Minibinder variants against an HTH luxR-type domain-containing protein

The target is an HTH luxR-type domain-containing protein from Betaproteobacteria.

Target sequence: MQRGPDPFSSREREILNLLAAGMSDKQVARALGISDQTARKHRTHLLGKTASPNLCALLHTAVLSGWLNVPFPVAKPGSP

Starting binder sequence: SERLRELGRQYLKLKRRFFRGMAAYAAMLREYAGDRRKRAEIRRKARELRRFWRVVQKAAREEAADIRAAEQ

Computed backbone of the complex, before any changes:
Amino acid sequence: MQRGPDPFSSREREILNLLAAGMSDKQVARALGISDQTARKHRTHLLGKTASPNLCALLHTAVLSGWLNVPFPVAKPGSP
Amino acid sequence: SERLRELGRQYLKLKRRFFRGMAAYAAMLREYAGDRRKRAEIRRKARELRRFWRVVQKAAREEAADIRAAEQ
């Protein structure tokens, strides 16, 4: 599956991937060696950048836009 | 609250997409009976999709709890 260009810096992509793995802001902070406040600011920035009102909306948009490698199938049964 | 309702709307959109995806993988398994390699690939993708769905469930549950706490 080919990913389209995304609007994220390398740091933003790291944080998106960690959020998509189910990490809290505290866990993201530990993984990246940053403060909890800084991790929360990054999350809020990602939500704003994608016009997402919450994390579920961000994850949905990221899937539809190809920013995450989640294997949603093609809709038609029997299609090669 | 409006925050909880919006979270619920977005959660349900993902839920619907997830269950449609799982149904599609089940249909593909029936279609590719006897093709061991293709069936293994389909099962792997279904497991990956299910793992993602568990992440969505956890995220939704935690955000809902945060919203309720903030609105008390």

All structures and binding outcomes described here are computed predictions, not measurements.

The first candidate changes Arg17 to Tyr and Tyr25 to Ser in the binder's first helix. In the starting design, the initial parent, Arg17 rests on target Phe72, while Tyr25 lies against target Pro73 and hydrogen-bonds to the Pro71 backbone. The variant is predicted to associate far less readily than the parent. Tyr17 reaches target Val63 and Pro73, but Ser25 makes no lasting contact, and binder Phe52 loses target Phe72. Serine is probably too short to replace tyrosine, although either mutation could be responsible.

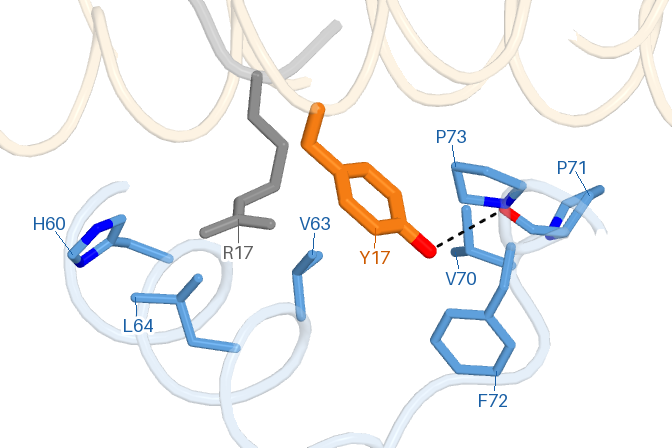
Arg17 to Tyr near target Val63, Phe72 and Pro73, with the old side chain gray, the new one orange and target residues blue. Only one of the repeated predictions is pictured each time, with dashes for its possible hydrogen bonds; the discussion ignores those that don't recur across predictions.

Leu7 to Gln and Leu14 to Asn replace two first-helix leucines that touch target Cys56, with Leu7 also meeting target Asn54 and Leu14 meeting target His60. Checked in silico, the pair looks like a large downgrade. The binder cannot be placed reliably, so its new contacts are unknown. Polar amides may be poor substitutes for leucine around the cysteine.

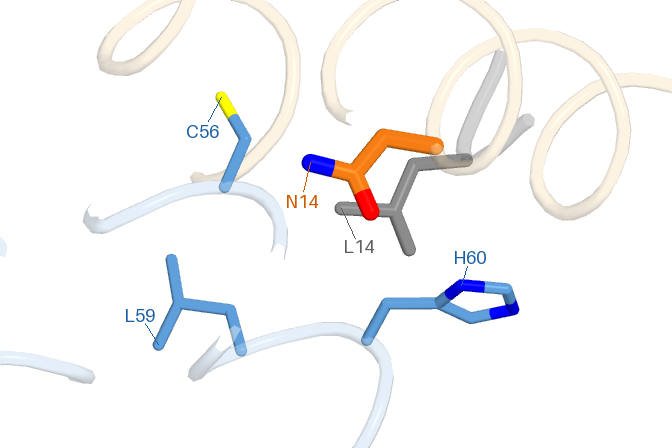
Leu14 to Asn, overlaid on the parent's pose, with target Cys56, Leu59 and His60.

Glu63 to Trp alters a second-helix residue that touches target Asn54 and hydrogen-bonds to the Leu55 backbone. This candidate is predicted to bind far less tightly than the parent. No dependable bound arrangement emerges. A plausible reason is that the bulky indole cannot accept a backbone hydrogen bond as a carboxylate can.

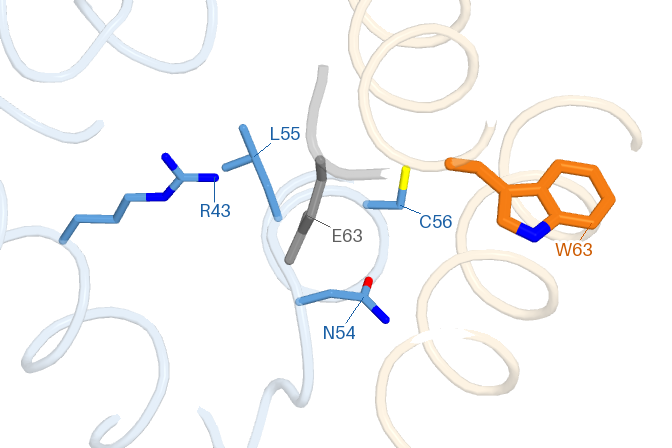
Glu63 to Trp, overlaid on the parent's pose, with target Asn54, Leu55 and Cys56.

Lys45 to Val and Leu49 to Arg change second-helix residues that lie against target Pro71 and Phe72, respectively. Relative to the parent, the computed binding outcome is a large loss. The complex is too uncertain to assign contacts. Placing a charge beside the target's phenylalanine may be costly, but that effect cannot be separated from shortening binder residue 45.

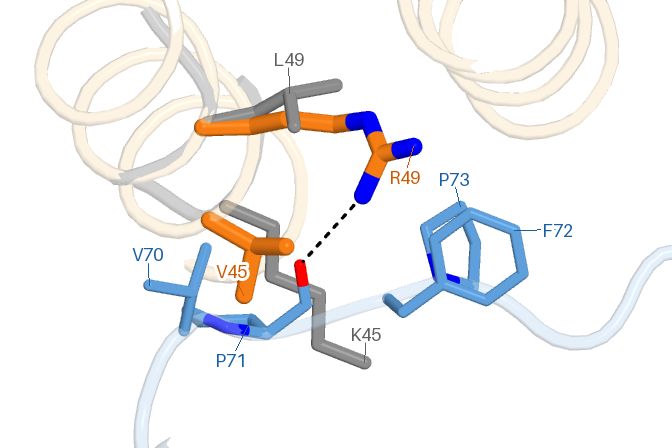
Leu49 to Arg and Lys45 to Val, with target Val70, Pro71, Phe72 and Pro73.

Leu49 to Trp changes only the binder leucine that meets target Phe72. What it produces is weaker predicted binding than the parent's. Trp49 spreads over target Val63, Val70, Phe72 and Pro73, while binder Phe52 loses target Phe72 and picks up Leu68. The indole appears to gain its contacts at a neighbor's expense.

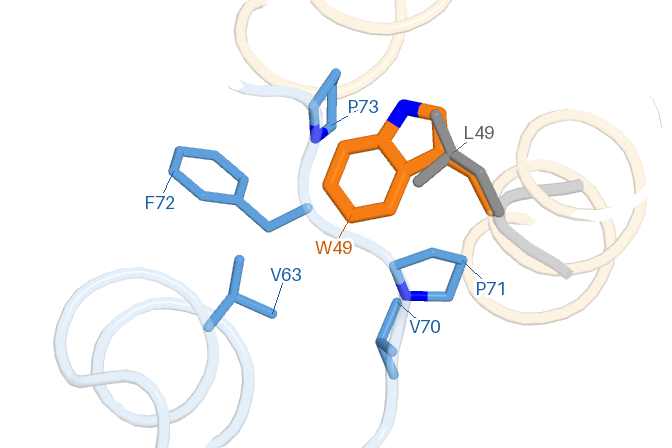
Leu49 to Trp, with target Val63, Val70, Phe72 and Pro73.

Gln10 to Val and Glu31 to Gln both fall in the first helix, where Gln10 touches target Cys56 and Ala57 and Glu31 has no persistent target contact. The variant is predicted to associate far more readily than the parent. Val10 keeps both contacts and adds target His60, while Gln31 stays out of the interface. A compact nonpolar side chain plausibly suits this patch of target helix better than a flexible amide, though neither mutation is tested alone. Both are carried forward in the new parent.

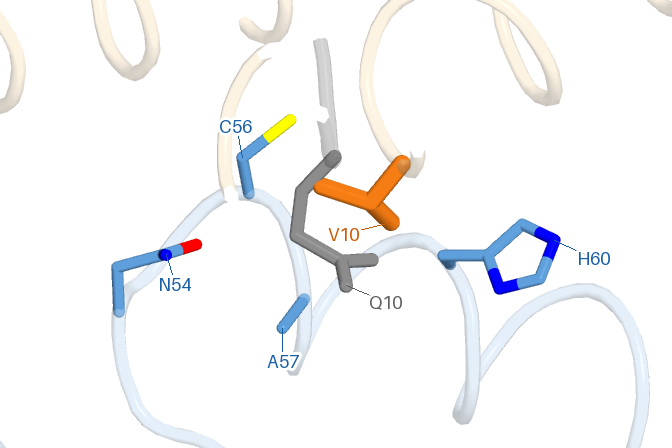
Gln10 to Val, with target Cys56, Ala57 and His60.

Glu48 to Met replaces a second-helix residue that leans on target Pro71. In silico, it looks like a wash, and the parent is retained. Met48 touches the same proline, suggesting that this contact does not depend on a negative charge.

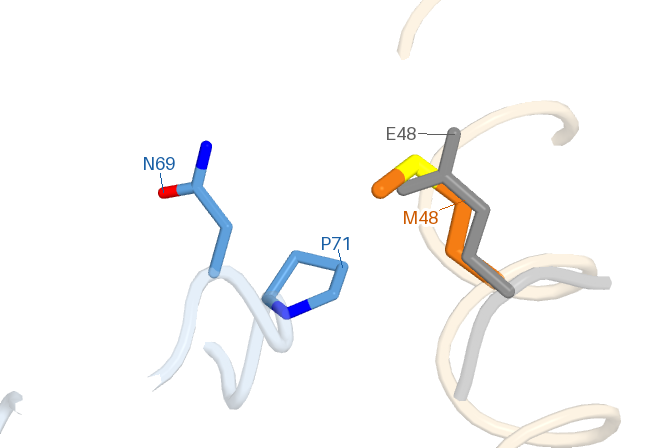
Glu48 to Met, with target Asn69 and Pro71.

Leu7 to Ala trims the binder side chain that, in the current parent, sits against target Cys56. The candidate is expected to bind far less tightly than the parent. Ala7 loses the cysteine and only grazes target Asn54. A methyl group is apparently too short to supply the nonpolar packing that leucine provides.

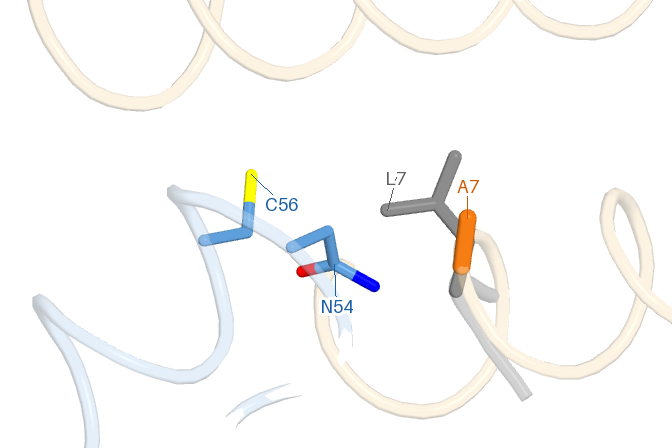
Leu7 to Ala, with target Asn54 and Cys56.

Leu49 to Trp is next paired with Val56 to Ile in the second helix. Leu49 contacts target Phe72, and Val56 brushes target Cys56 and Leu59. Against the parent, the modelled outcome is a large loss of binding. Trp49 again covers target Val63, Val70, Phe72 and Pro73, and Ile56 settles on target Leu59. Binder Leu14 and Met28 gain target Cys56 and Pro73, respectively, but binder Val10 loses target His60 and Phe52 again loses target Phe72. The repeated loss points to crowding by tryptophan, although the isoleucine may contribute.

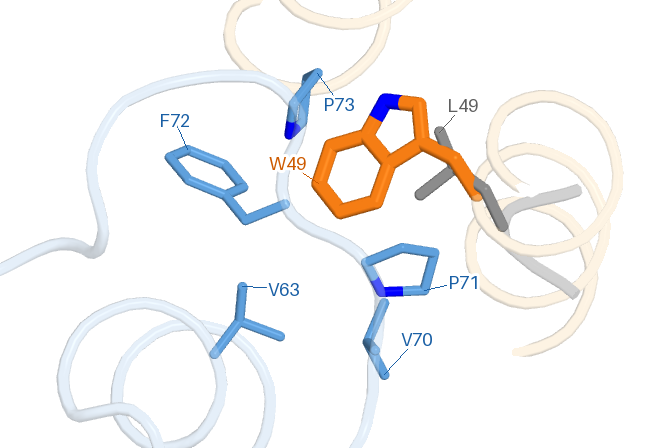
Leu49 to Trp, with target Val63 and Val70 through Pro73.

Leu7 to Phe puts a ring in place of the binder leucine beside target Cys56. The mutation produces much weaker predicted binding than the parent's. Phe7 still touches the cysteine, but binder Glu6 loses target Pro53. That small change does not readily explain so large an effect; the rigid ring may fit less well than a branched chain.

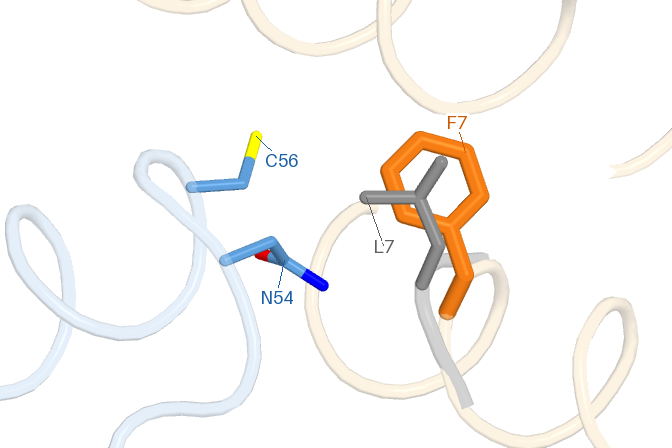
Leu7 to Phe, with target Asn54 and Cys56.

Gly21 to Ile adds a side chain where the first helix only skims target Pro73. The variant is modelled as associating far less readily than the parent. Ile21 contacts target Phe72 and Pro73, but binder Ala24 and Tyr25 both lose their packing against that proline. Glycine probably leaves room for the target loop to approach the helix, and isoleucine fills that space.

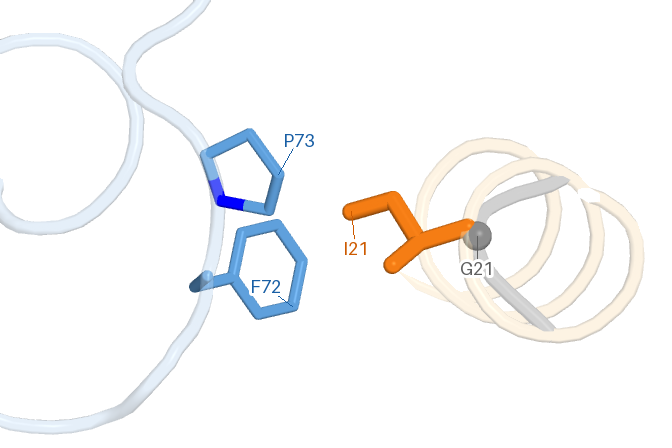
Gly21 to Ile, with target Phe72 and Pro73.

Val55 to Thr exchanges a methyl for a hydroxyl where the second helix meets target Ala20, Ala21 and Gly22. Computationally, this looks like a downgrade from the parent. Thr55 touches target Ala20 and Gly22 and hydrogen-bonds to their backbones, but loses Ala21. The new bonds may not repay the cost of stripping water from the hydroxyl and giving up nonpolar contact.

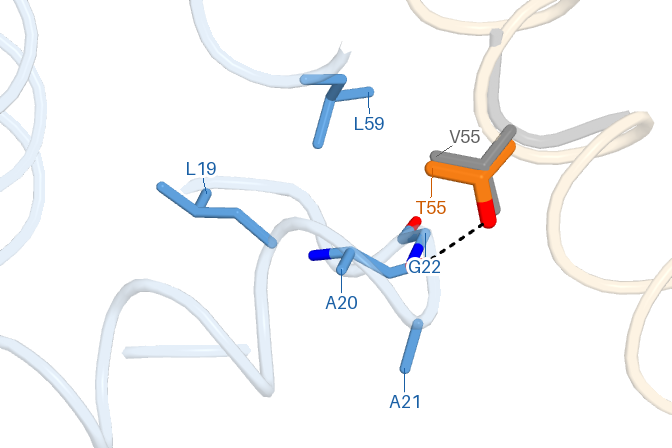
Val55 to Thr, with target Ala20, Ala21 and Gly22.

Met28 to Leu and Phe52 to Tyr alter one residue in each binder helix. Met28 lightly touches target Pro73, while Phe52 nestles among target Leu59, Val63, Val70 and Phe72. The candidate is predicted to bind less tightly than the parent. Leu28 has no stable contact, and Tyr52 trades packing against target Leu59 for a hydrogen bond to its backbone, keeping the other contacts. A hydroxyl may be unwelcome in this hydrophobic pocket, though an effect of Leu28 cannot be excluded.

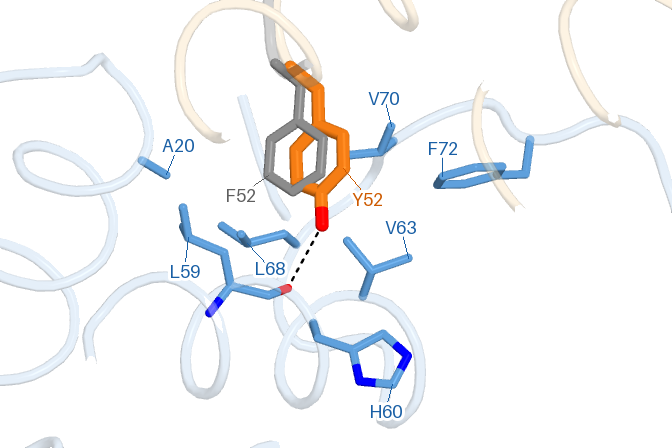
Phe52 to Tyr, with target Leu59, Val63, Val70 and Phe72.

Leu7 to Tyr and Arg17 to Tyr replace first-helix residues that contact target Cys56 and Phe72, respectively. With the parent as reference, the predicted binding outcome is a large loss. Tyr7 keeps the cysteine, and Tyr17 extends across target Val63, Phe72 and Val74 through Pro77, hydrogen-bonding to the Val74 backbone. These contacts do not explain the result, but the earlier Phe7 variant suggests that a ring at binder position 7 is part of the cost.

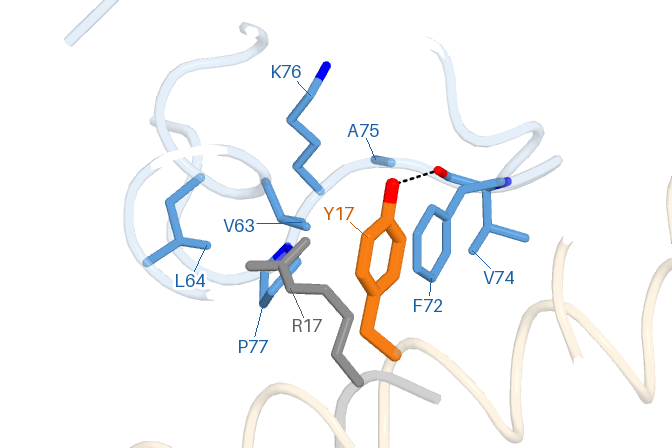
Arg17 to Tyr, with target Val63, Phe72 and Val74 through Pro77.

Phe52 to Ala removes the binder ring seated among target Leu59, Val63, Val70 and Phe72. What results is far weaker computed binding than the parent's. Ala52 reaches only target Val70, and a new contact between binder Phe18 and target Phe72 does not compensate. The pocket is probably left largely unfilled, which supports a role for Phe52 as a hydrophobic anchor.

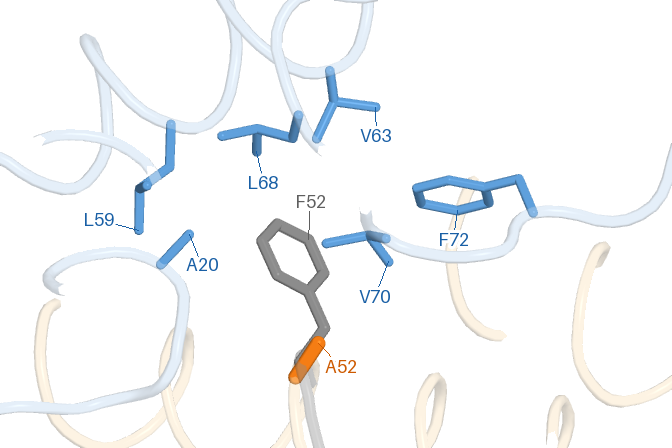
Phe52 to Ala, with target Leu59, Val63, Val70 and Phe72.

Glu48 to Ala shortens the binder residue next to target Pro71. The variant is predicted to associate about as readily as the parent, which stays unchanged. Ala48 still touches the proline. Together with the methionine variant, this suggests that neither length nor charge matters much here.

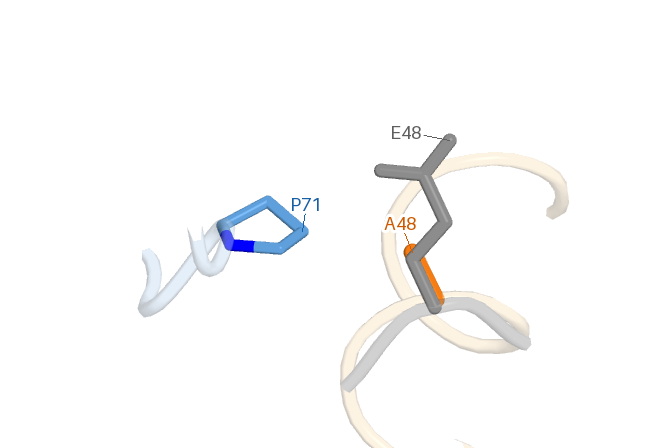
Glu48 to Ala, with target Pro71.

Lys13 to Asp reverses the charge of a first-helix residue lying against target His60. In silico, it looks like an upgrade over the parent. Asp13 keeps that contact and adds a hydrogen bond to the histidine. Binder Leu14 gains target Val63 and binder Ala59 gains target Cys56, while binder Glu6 and Val10 lose target Pro53 and Ala57, respectively. A short carboxylate is likely a better partner than lysine for the imidazole, which can donate a hydrogen bond and sometimes carries a positive charge. This candidate becomes the parent.

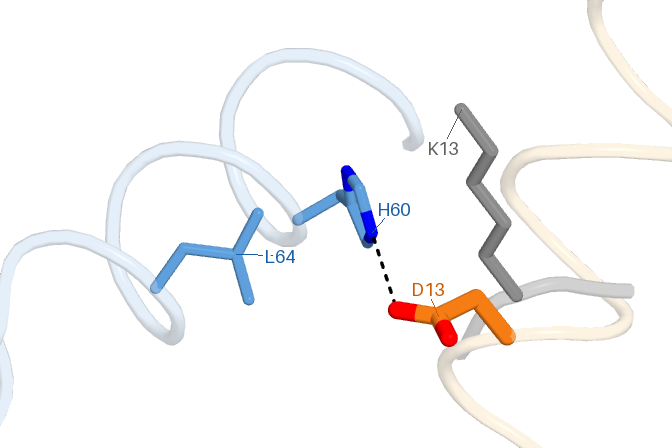
Lys13 to Asp, with target His60 and Leu64.

Tyr11 to Gln and Phe18 to Val remove two first-helix rings that make only glancing contact with target Cys56 and Phe72, respectively. The candidate is predicted to bind about as tightly as the parent and is not carried forward. Gln11 has no consistent contact. Val18 engages target Phe72 as binder Arg17 lets go of it, and binder Phe52 adds target Ala20. The two rings may be peripheral, or the changes may offset each other.

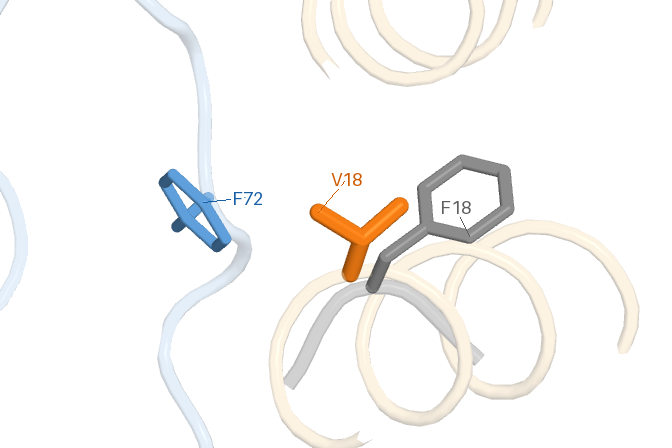
Phe18 to Val, with target Phe72.

The best design overall carries Gln10 to Val, Lys13 to Asp and Glu31 to Gln. It is predicted to bind far better than the starting design, and its interface is modelled with confidence.

Final binder sequence: SERLRELGRVYLDLKRRFFRGMAAYAAMLRQYAGDRRKRAEIRRKARELRRFWRVVQKAAREEAADIRAAEQ

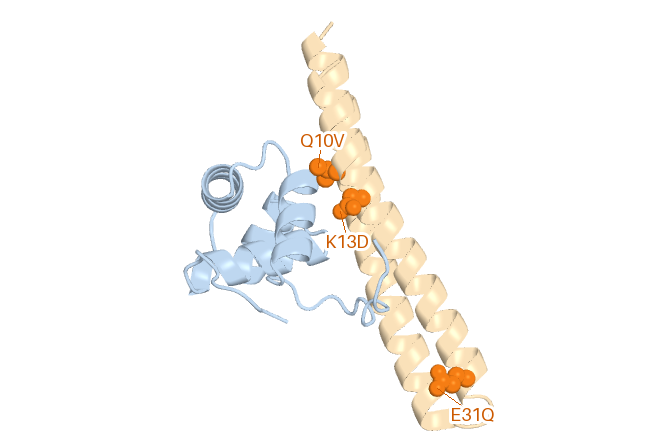
The whole final complex, with the target pale blue, the binder pale orange and side chains that differ from the start as orange spheres.

The predictions favor a binder that meets this target with closely sized nonpolar side chains. On the second helix, Phe52 fills the pocket formed by target Leu59, Val63, Leu68, Val70 and Phe72, flanked by Leu49 on target Phe72 and Val55 on target Ala20 through Gly22. On the first helix, Leu7 and Val10 cover target Cys56 and Leu14 meets target His60 and Val63, while Asp13 offers the histidine a short hydrogen-bonding partner. Binder Gly21 appears to leave room for the target loop, whose Pro71 backbone and Pro73 ring meet binder Tyr25. Binder position 48 tolerates glutamate, methionine or alanine.

The predictions disfavor cutting binder Leu7 or Phe52 back to alanine, placing a ring at position 7, and adding bulk at positions 21, 49 or 63. They also disfavor polar groups at nonpolar contacts, most directly at binder position 55 and, from paired mutations only, at 7, 14, 49 and 52. Extra contacts or hydrogen bonds alone do not ensure tighter predicted binding, particularly when they displace packing around target Phe72 and Pro73.